A nanobody against a glycosyltransferase: which side chains suit the site?

What stands out on this target's surface? It is a tryptophan, the first of two side by side in a loop toward the end of the chain. Large, flat and aromatic, it offers a binder a broad surface to rest against, and a lysine and a glutamine follow just after the pair. The target is a glycosyltransferase family 2 protein from Corallococcus carmarthensis, and the sequence shown may be one domain of it.

Target sequence: MSNPTPKRPRVSVVIPAFNVERYLGAALASALGQTVEDVEVVVVDDGSTDGTVAVARGQGDARVRVFENERNQGPARTRNVAIEQARGEWIAILDADDWWKQDRLERLLGNRPANDVP

What is the binder? It is a nanobody, a single antibody domain that reaches its target mostly through three loops, CDR1, CDR2 and CDR3. Residues are numbered straight along each chain as shown, not by an antibody scheme.

Starting nanobody: EVQLVESGGGLVQAGGSLRLSCVASGITIKGRLLAWYRQPPGNERDWVATIAPKGTFYADSVKGRFTVSRDNAKNTLYLQMNSLEPEDTATYYCWDFDAEIWGQGTLVTVSS

The predicted pose of the binder on its target:
Amino acid sequence: MSNPTPKRPRVSVVIPAFNVERYLGAALASALGQTVEDVEVVVVDDGSTDGTVAVARGQGDARVRVFENERNQGPARTRNVAIEQARGEWIAILDADDWWKQDRLERLLGNRPANDVP
Amino acid sequence: EVQLVESGGGLVQAGGSLRLSCVASGITIKGRLLAWYRQPPGNERDWVATIAPKGTFYADSVKGRFTVSRDNAKNTLYLQMNSLEPEDTATYYCWDFDAEIWGQGTLVTVSS
Repeated sequence: MSNPTPKRPRVSVVIPAFNVERYLGAALASALGQTVEDVEVVVVDDGSTDGTVAVARGQGDARVRVFENERNQGPARTRNVAIEQARGEWIAILDADDWWKQDRLERLLGNRPANDVP
Repeated sequence: EVQLVESGGGLVQAGGSLRLSCVASGITIKGRLLAWYRQPPGNERDWVATIAPKGTFYADSVKGRFTVSRDNAKNTLYLQMNSLEPEDTATYYCWDFDAEIWGQGTLVTVSS
């Protein structure tokens, strides 16, 4: 008789961010608008000097968690910080200046058609 | 074959309102991730708003003044713009994330 494990998000979308105030809103919207709804979005700001943190914190969606490095530590470290904070069963990385097609996470979690992708 | 056609732009005084429309063909907008962007004169395109099946998202500069919505029966995306300011002057575009296609844009000019 085992108890079920505590629930956690199906996917953590990890977004390392640095000086991306112009792009981050669209990236966040695409992650939060995925067909897979059981997600959290983990934004780690790498010491931005523009409005990046304000964009991240202003989304008003409870699934968004925002962390700030005290100073710029570079993209690799910032990504690792985001991964360390992630609570999901799966981790998907989204660049703060990019966006996803609506079914991106669904395709990653299920069987996908063969694609010309190495 | 996928087309997005924006309309509803024009000249409006500060404090006024406009509703922009984006009529889609070649796709059905129900359940899709769609966005509005705008390009102020001499500047890059800026994200304005996104509508998803279960949520809407807004840039800080328009939050509380703009509302994105859709009418599935008319296959049309809307942007209701209230309390318009001169800095809202731009060409407005709709965007479909899956098809990666822009419309031709509709110009909004807000005068003081």

How does the starting design sit on the site? Everything said here about binding comes from computed structures, not from measurements, and whether any of these designs truly binds is unknown. In the model, the binder's CDR3 residues Trp95, Phe97 and Glu100 lie against target Trp99, and Glu100 also pairs with target Lys101. CDR1 meets target Gln102 through Gly31 and Leu33. In CDR2, Thr50 and Phe57 cover target Ala29, while Lys54 pairs with target Glu37. From the framework, Glu44 and Asp46 form salt bridges with target Arg22. This design is the first current lead, and each round changes two residues of whichever design leads.

What happens with aspartate in place of Arg32 and glycine in place of Ala52?

Arg32, in CDR1, only grazes target Gln102, and Ala52, in CDR2, only grazes target Gly33. The pair is predicted to weaken binding severely, so the current lead stays. The model finds no reliable placement for the variant, so no new contacts can be read. Glycine may loosen CDR2, but the two mutations cannot be separated.

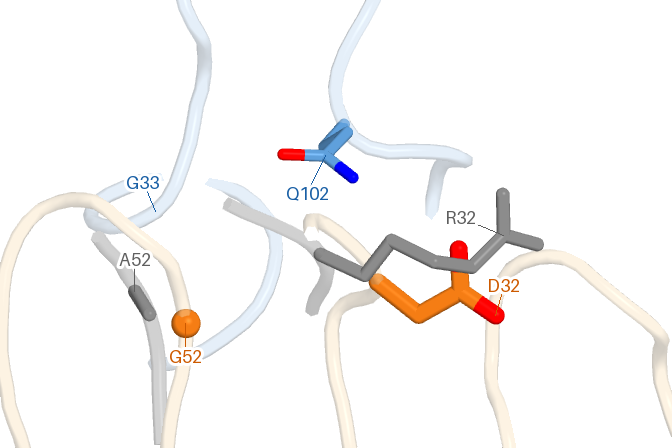
Aspartate in place of Arg32 and glycine in place of Ala52, near target Gly33 and Gln102, with old side chains gray, new ones orange and target residues blue. Dashes in these pictures mark polar contacts in a single prediction; a bond that most other predictions lack is treated as absent in the text.

What about proline in place of Leu33 and serine in place of Phe57?

Leu33, in CDR1, rests on target Ser30 and Gln102, and its backbone hydrogen-bonds to Gln102. Phe57, in CDR2, covers target Ala29 and Leu32. The variant ranks far worse, and the current lead is unchanged. Again the predicted complex is too uncertain to read. Both mutations remove greasy surface, which may be the cost.

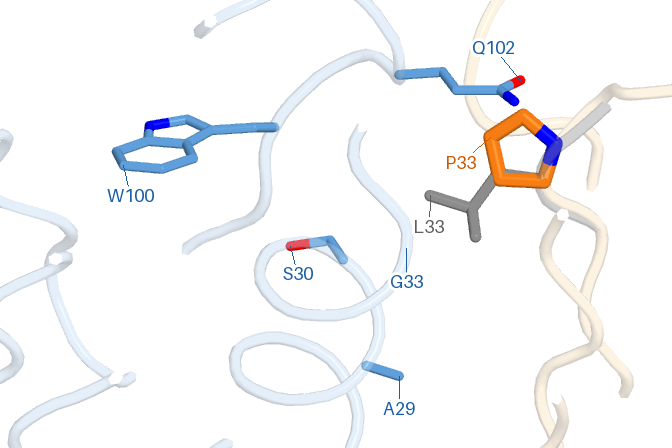
Proline in place of Leu33, laid onto the earlier design's pose, near target Ala29, Ser30, Gly33, Trp100 and Gln102.

Can leucine in place of Gly31 work together with methionine in place of Phe57?

Gly31, in CDR1, gives a backbone hydrogen bond to target Gln102, and Phe57 covers target Ala29 and Leu32. This variant underperforms the current lead in silico and is set aside. Leu31 keeps the backbone bond, and Met57 even spreads to target Leu28 and Gln59. However, binder Asp98 loses its backbone hydrogen bond to target Lys101, which may be part of the cost. More contacts at one position do not guarantee a better ranking.

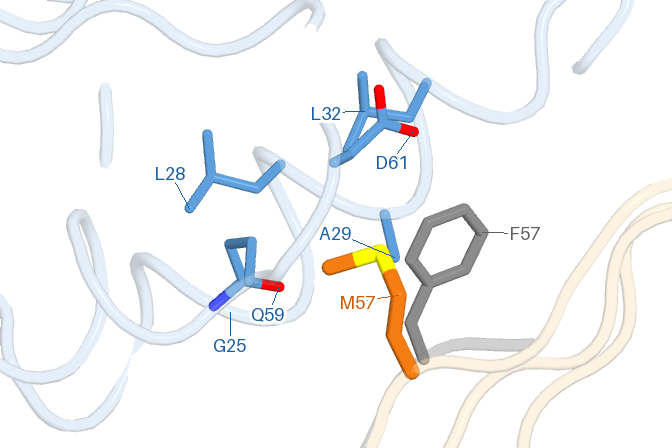
Methionine in place of Phe57, near target Gly25, Leu28, Ala29, Leu32, Gln59 and Asp61.

How does the site take asparagine in place of Leu33 and arginine in place of Lys54?

Leu33 rests on target Ser30 and Gln102 and has its backbone bond to Gln102. Lys54, in CDR2, forms a salt bridge with target Glu37. The pair is expected to make a weaker binder, so the current lead holds. Arg54 keeps the salt bridge, while Asn33 has only slight contact with Ser30, Gly33 and Gln102. That points to the loss of leucine's greasy bulk as the likelier cause, though the round does not isolate it.

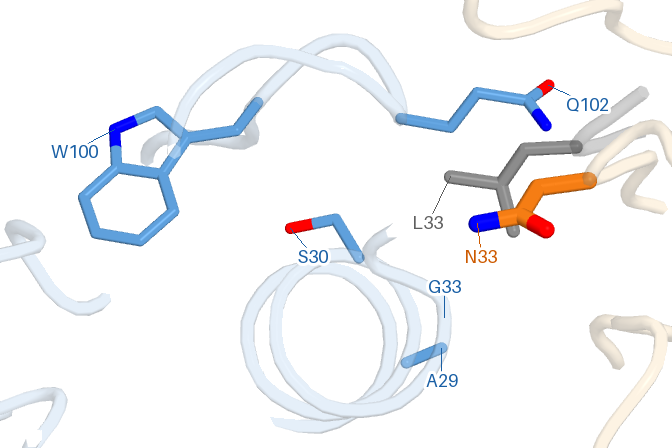
Asparagine in place of Leu33, near target Ala29, Ser30, Gly33, Trp100 and Gln102.

What do arginine in place of Pro53 and tyrosine in place of Phe57 do?

Pro53, in CDR2, lightly touches target Gly33 and Gln102, and Phe57 covers target Ala29 and Leu32. Together the mutations are predicted to strengthen binding, and both are carried forward in the new current lead. Arg53 forms a salt bridge with target Glu37. Tyr57 keeps the old packing and adds a hydrogen bond to target Asp61. Opposite charges and an added hydroxyl plausibly account for the gain, in shares that cannot be told apart.

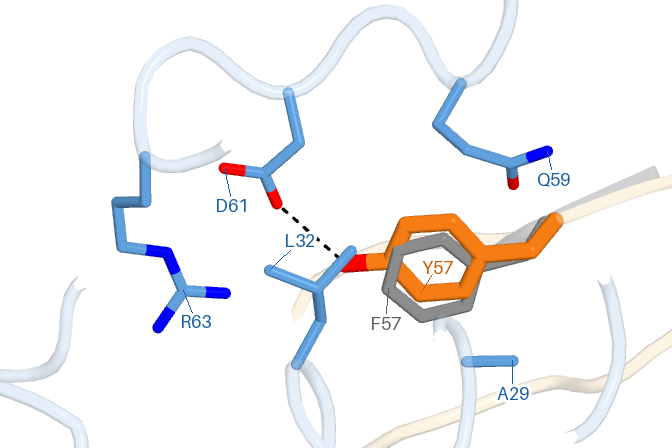
Tyrosine in place of Phe57, near target Ala29, Leu32, Gln59, Asp61 and Arg63.

Would isoleucine in place of Leu33 and leucine in place of Tyr57 serve as well?

Leu33 still holds target Ser30 and Gln102. Tyr57 covers Ala29 and Leu32 and hydrogen-bonds to Asp61. The double mutant is predicted to diminish binding by a large margin, and the current lead remains. No dependable pose emerges to show why. Leu57 is greasy but has neither ring nor hydroxyl, which may matter here.

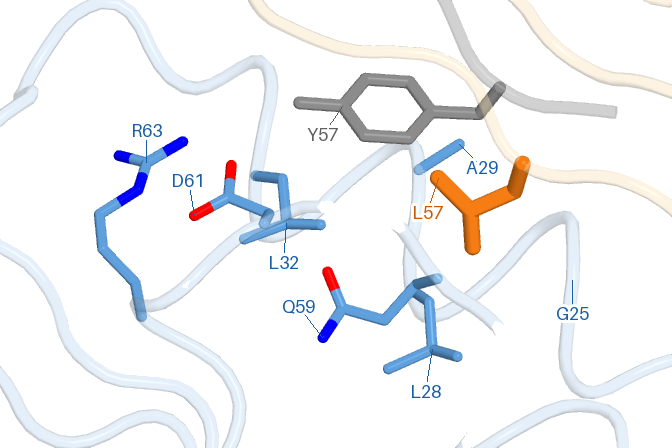
Leucine in place of Tyr57, near target Gly25, Leu28, Ala29, Leu32, Gln59, Asp61 and Arg63.

What follows from threonine in place of Ala52 and histidine in place of Phe97?

Ala52 barely reaches target Gly33, while Phe97, in CDR3, lies on target Ser30 and Trp99. The variant ranks far below the current lead, which stays. Thr52 now presses on Gly33, and His97 keeps Trp99 but drops Ser30. Binder Asp98 gains a hydrogen bond to target Gln102, yet Gly31 and Leu33 both lose their backbone bonds to that same residue. The bulkier threonine may shift the loops, but histidine could share the blame.

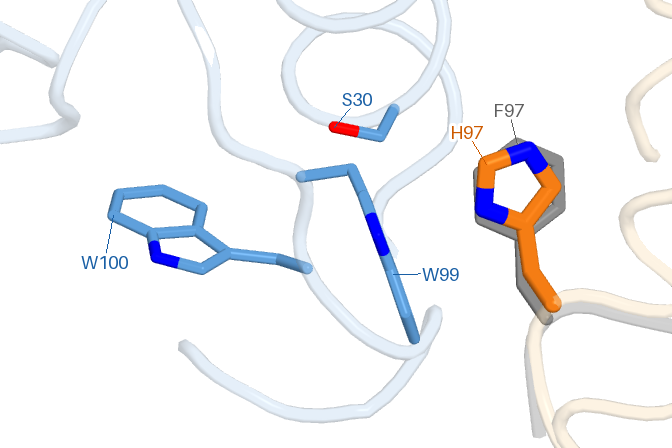
Histidine in place of Phe97, near target Ser30, Trp99 and Trp100.

And isoleucine in place of Tyr57 with methionine in place of Glu100?

Tyr57 has its packing on Ala29 and Leu32 and its hydrogen bond to Asp61. Glu100, in CDR3, lies against target Trp99 and Lys101 and forms a salt bridge with the lysine. In silico, the pair falls far short of the current lead, which is kept. The model cannot place the complex with confidence. Methionine has no charge to offer Lys101, a plausible part of the loss.

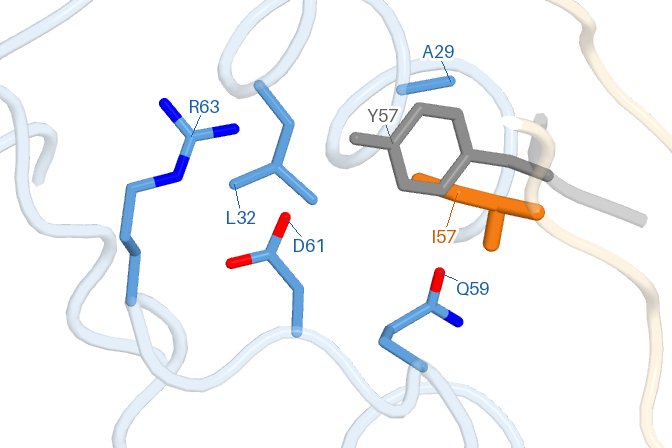
Isoleucine in place of Tyr57, near target Ala29, Leu32, Gln59, Asp61 and Arg63.

What if serine stands in place of Arg53 and phenylalanine in place of Tyr57?

Arg53 holds target Glu37 by a salt bridge, and Tyr57 combines its packing with the bond to Asp61. The result is expected to be a weaker binder, and the current lead is retained. Ser53 makes no steady contact with the target. Phe57 still covers Ala29 and Leu32 but lacks the hydrogen bond. Losing two polar contacts fits the drop, without showing which counts more.

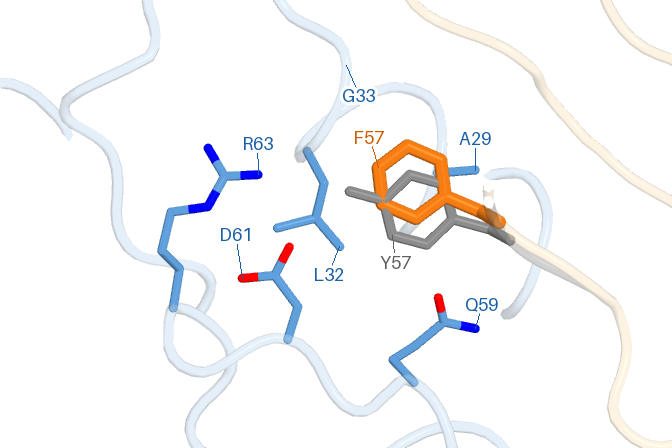
Phenylalanine in place of Tyr57, near target Ala29, Leu32, Gly33, Gln59, Asp61 and Arg63.

Can asparagine in place of Gly31 pair with proline in place of Phe97?

Gly31 supplies its backbone bond to target Gln102, and Phe97 rests on Ser30 and Trp99. This combination is predicted to weaken binding greatly, leaving the current lead in place. Asn31 merely brushes Gln102, with the backbone bond gone, and Pro97 keeps Trp99 but not Ser30. Leu33 moves from Ser30 to Gly33, and Asp98 now packs against Lys101. Proline's stiffness may disturb CDR3, though asparagine could also contribute.

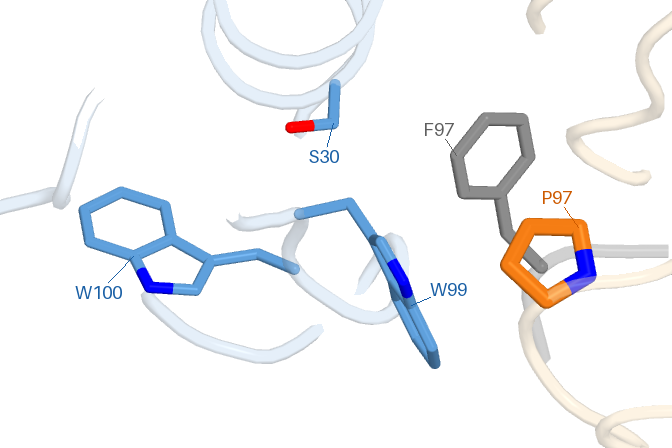
Proline in place of Phe97, near target Ser30, Trp99 and Trp100.

How do asparagine in place of Arg32 and phenylalanine in place of Tyr57 fare together?

Arg32 has only slight contact with target Gln102, while Tyr57 packs on Ala29 and Leu32 and bonds to Asp61. The variant ranks much worse, so the current lead carries on. Asn32 touches Gln102 as lightly as before, and Phe57 keeps its packing without the hydrogen bond. Asp98 gains a hydrogen bond to Gln102, but Leu33 loses its backbone bond there and Phe97 lets go of Ser30. The missing hydroxyl may contribute, yet the contacts do not fully explain so large a fall.

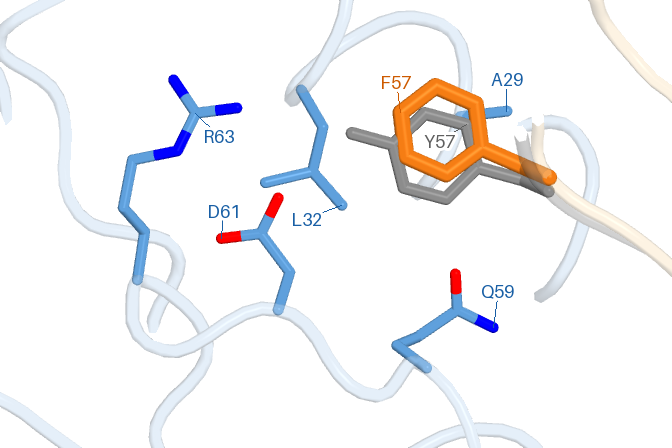
Phenylalanine in place of Tyr57, near target Ala29, Leu32, Gln59, Asp61 and Arg63.

What do two aspartates do in CDR1, in place of Gly31 and Arg32?

Gly31 offers the backbone bond to target Gln102, and Arg32 grazes the same residue. The double mutant outperforms its parent in silico, and both aspartates join the new current lead. Asp31 keeps the backbone bond and Asp32 still touches lightly. Asp98 gains a hydrogen bond to Gln102, while Leu33 loses its backbone bond and Phe97 loses Ser30. Negative charge may suit a site with Lys101 nearby, but the contacts do not settle it. Asp32 also appeared in a losing pair, so its partner or setting matters.

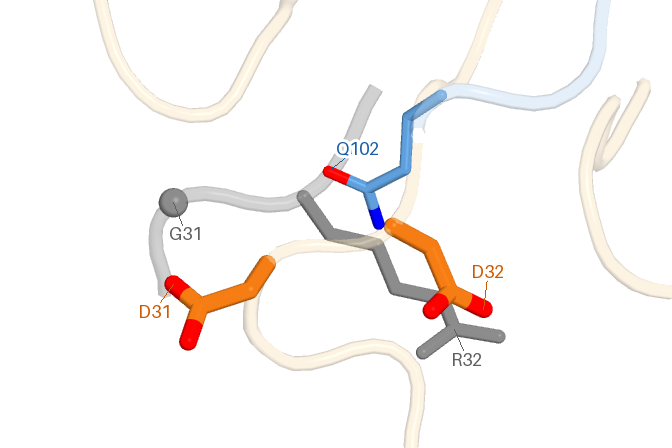
Aspartates in place of Gly31 and Arg32, near target Gln102.

What do serine in place of Thr28 and glutamine in place of Phe97 bring?

Thr28, in CDR1, has no steady contact with the target, and Phe97 now lies only on target Trp99. The pair is predicted to boost binding, and both mutations enter the new current lead. Ser28 still makes no steady contact. Gln97 stays against Trp99 and adds side-chain hydrogen bonds to Ser30 and to the backbone of Trp100. Leu33 shifts its packing from Ser30 to Gly33. Glutamine's polar end, absent in phenylalanine, is the likelier source of the gain, though serine was not tested alone.

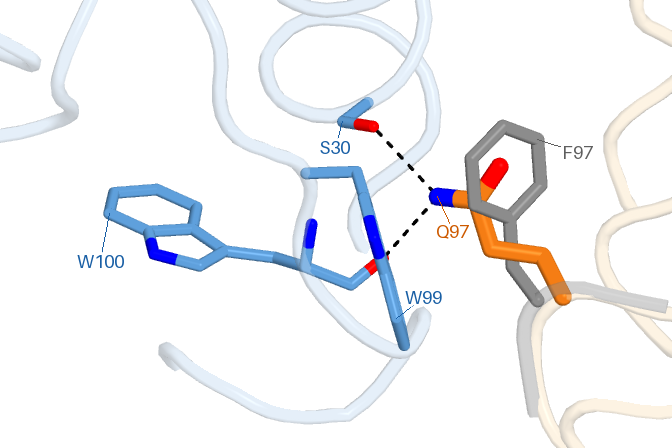
Glutamine in place of Phe97, near target Ser30, Trp99 and Trp100.

Does the site accept lysine in place of Thr50 and threonine in place of Trp95?

Thr50, in CDR2, packs on target Ala29, and Trp95, in CDR3, lies on target Trp99. The change is predicted to diminish binding heavily, and the current lead stands. The modelled complex is too unsure to give contacts. Threonine lacks the broad aromatic face that tryptophan offers Trp99, a likely loss, but lysine may also do harm.

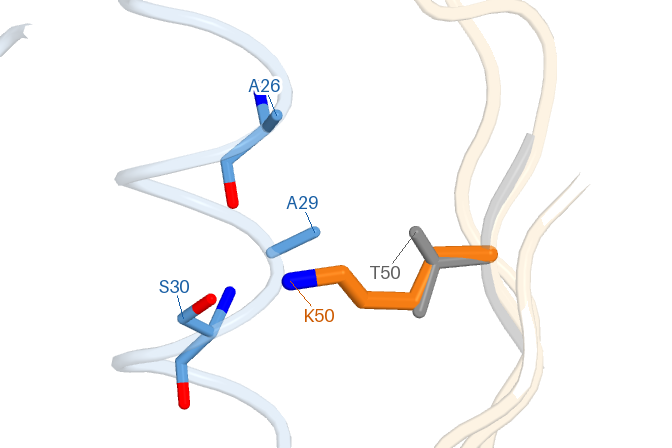
Lysine in place of Thr50, laid onto the earlier design's pose, near target Ala26, Ala29 and Ser30.

What about glutamate in place of Asp31 and proline in place of Arg53?

Asp31 gives its backbone bond to target Gln102. Arg53, in this lead, only skims target Thr35 and Gln102, no longer holding Glu37. The variant is expected to be a far weaker binder, and the current lead is untouched. Glu31 keeps the backbone bond and Pro53 packs on Gln102, but Glu100 loses its packing on Trp99. That loss may matter, though the contacts hardly explain the size of the drop.

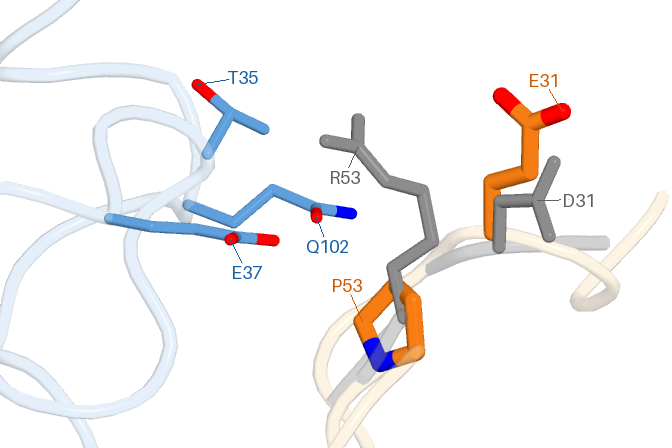
Proline in place of Arg53 and glutamate in place of Asp31, near target Thr35, Glu37 and Gln102.

And asparagine in place of Asp31 with glycine in place of Tyr57?

Asp31 has the backbone bond to Gln102. Tyr57 covers Ala29 and Leu32, and its side chain now hydrogen-bonds to the backbone of Leu32. The pair ranks far worse, and the current lead persists. No trustworthy pose is available. Glycine has no side chain to cover the helix residues, which probably hurts, but asparagine's part is unknown.

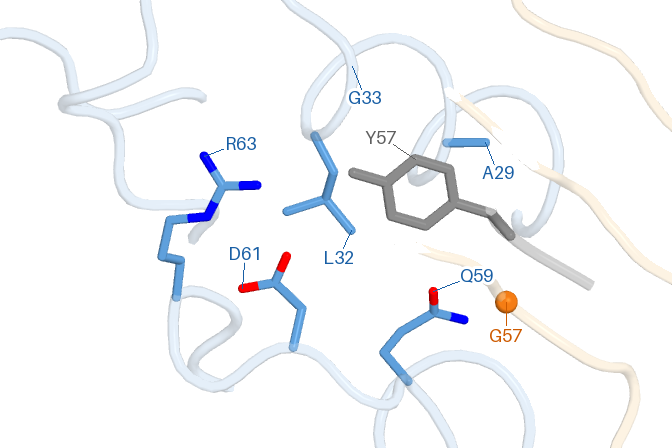
Glycine in place of Tyr57, near target Ala29, Leu32, Gly33, Gln59, Asp61 and Arg63.

How well do serine in place of Asp31 and methionine in place of Gln97 do?

Asp31 keeps its backbone bond to Gln102, while Gln97 packs on Trp99 and hydrogen-bonds to Ser30 and the backbone of Trp100. The mutant ranks worse than the current lead, which stays. Ser31 retains the backbone bond, and Met97 retains only Trp99. Leu33 returns to Ser30 and Tyr57 regains Asp61, but Ala52 loses Gly33. Methionine cannot replace glutamine's hydrogen bonds, a reasonable cause, though the lost charge at 31 may add to it.

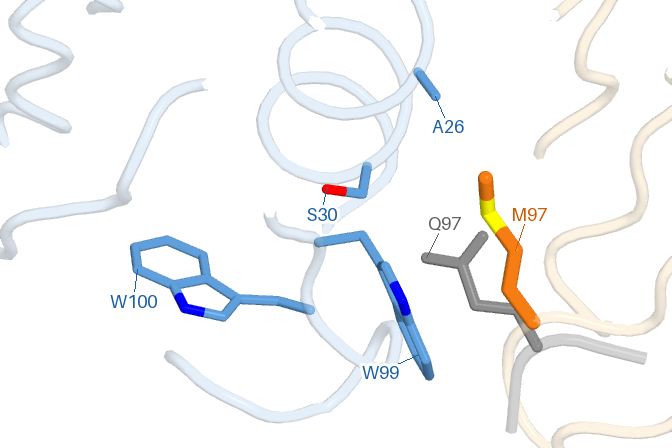
Methionine in place of Gln97, near target Ala26, Ser30, Trp99 and Trp100.

What do valine in place of Leu33 and serine in place of Tyr57 do?

Leu33 packs on target Gly33 and Gln102, and Tyr57 has its packing on Ala29 and Leu32 plus the bond to the Leu32 backbone. This variant is predicted to weaken binding by a wide margin, and the current lead is kept. The model gives no confident view of the interface. Both new side chains are smaller, so lost coverage is a fair guess.

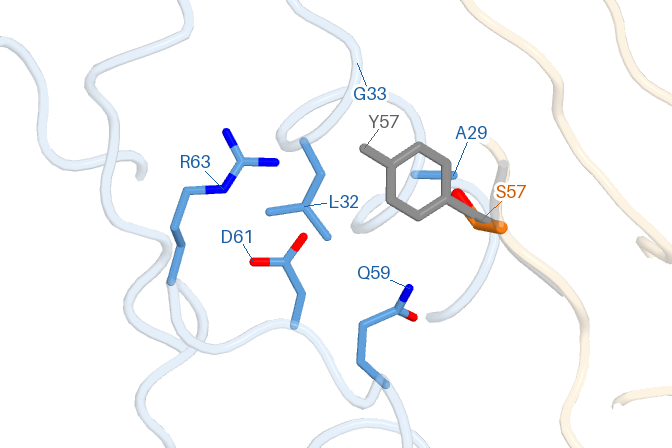
Serine in place of Tyr57, laid onto the earlier design's pose, near target Ala29, Leu32, Gly33, Gln59, Asp61 and Arg63.

Which design leads at the end? It is the one that gained Ser28 and Gln97, on top of Asp31, Asp32, Arg53 and Tyr57. It ranks far better than the starting design, and its predicted interface is confident.

Final nanobody: EVQLVESGGGLVQAGGSLRLSCVASGISIKDDLLAWYRQPPGNERDWVATIARKGTYYADSVKGRFTVSRDNAKNTLYLQMNSLEPEDTATYYCWDQDAEIWGQGTLVTVSS

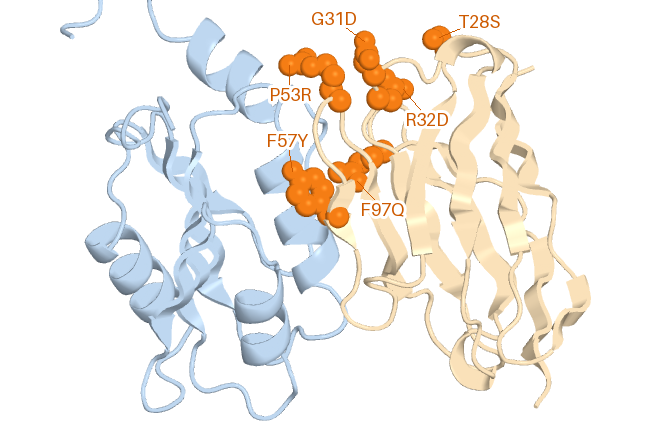
The whole final complex, with the target pale blue, the binder pale orange and the side chains that differ from the start as orange spheres.

What, then, does this target want from a binder? The predictions favor an aromatic side chain with a hydroxyl at 57: tyrosine covers Ala29 and Leu32 and can add a hydrogen bond, phenylalanine keeps only the packing, and every pair with a smaller or non-aromatic residue there loses. At 97 they favor glutamine, which both lies on Trp99 and hydrogen-bonds beside it; histidine, proline and methionine all sit in losing pairs. Leucine is best kept at 33, since proline, asparagine, isoleucine and valine all come with losses.

Which other positions deserve care? Trp95 against Trp99 and Glu100 against Lys101 look worth keeping, though each was changed only once, alongside another mutation. Alanine at 52 seems a safe choice, as both glycine and threonine appear in losing pairs. Arginine at 53 is favored over serine or proline, even though its contact with Glu37 does not last into the final design. The aspartates at 31 and 32 win together, and their separate worth is unresolved. Glu44 and Asp46 on Arg22, Trp47 on the nearby alanines, and Asp98 by Lys101 and Gln102 were never varied, so their value is inferred from contacts alone. What the predictions advise against is trimming the greasy or aromatic cover over the helices and Trp99, or giving up a charge that faces its opposite.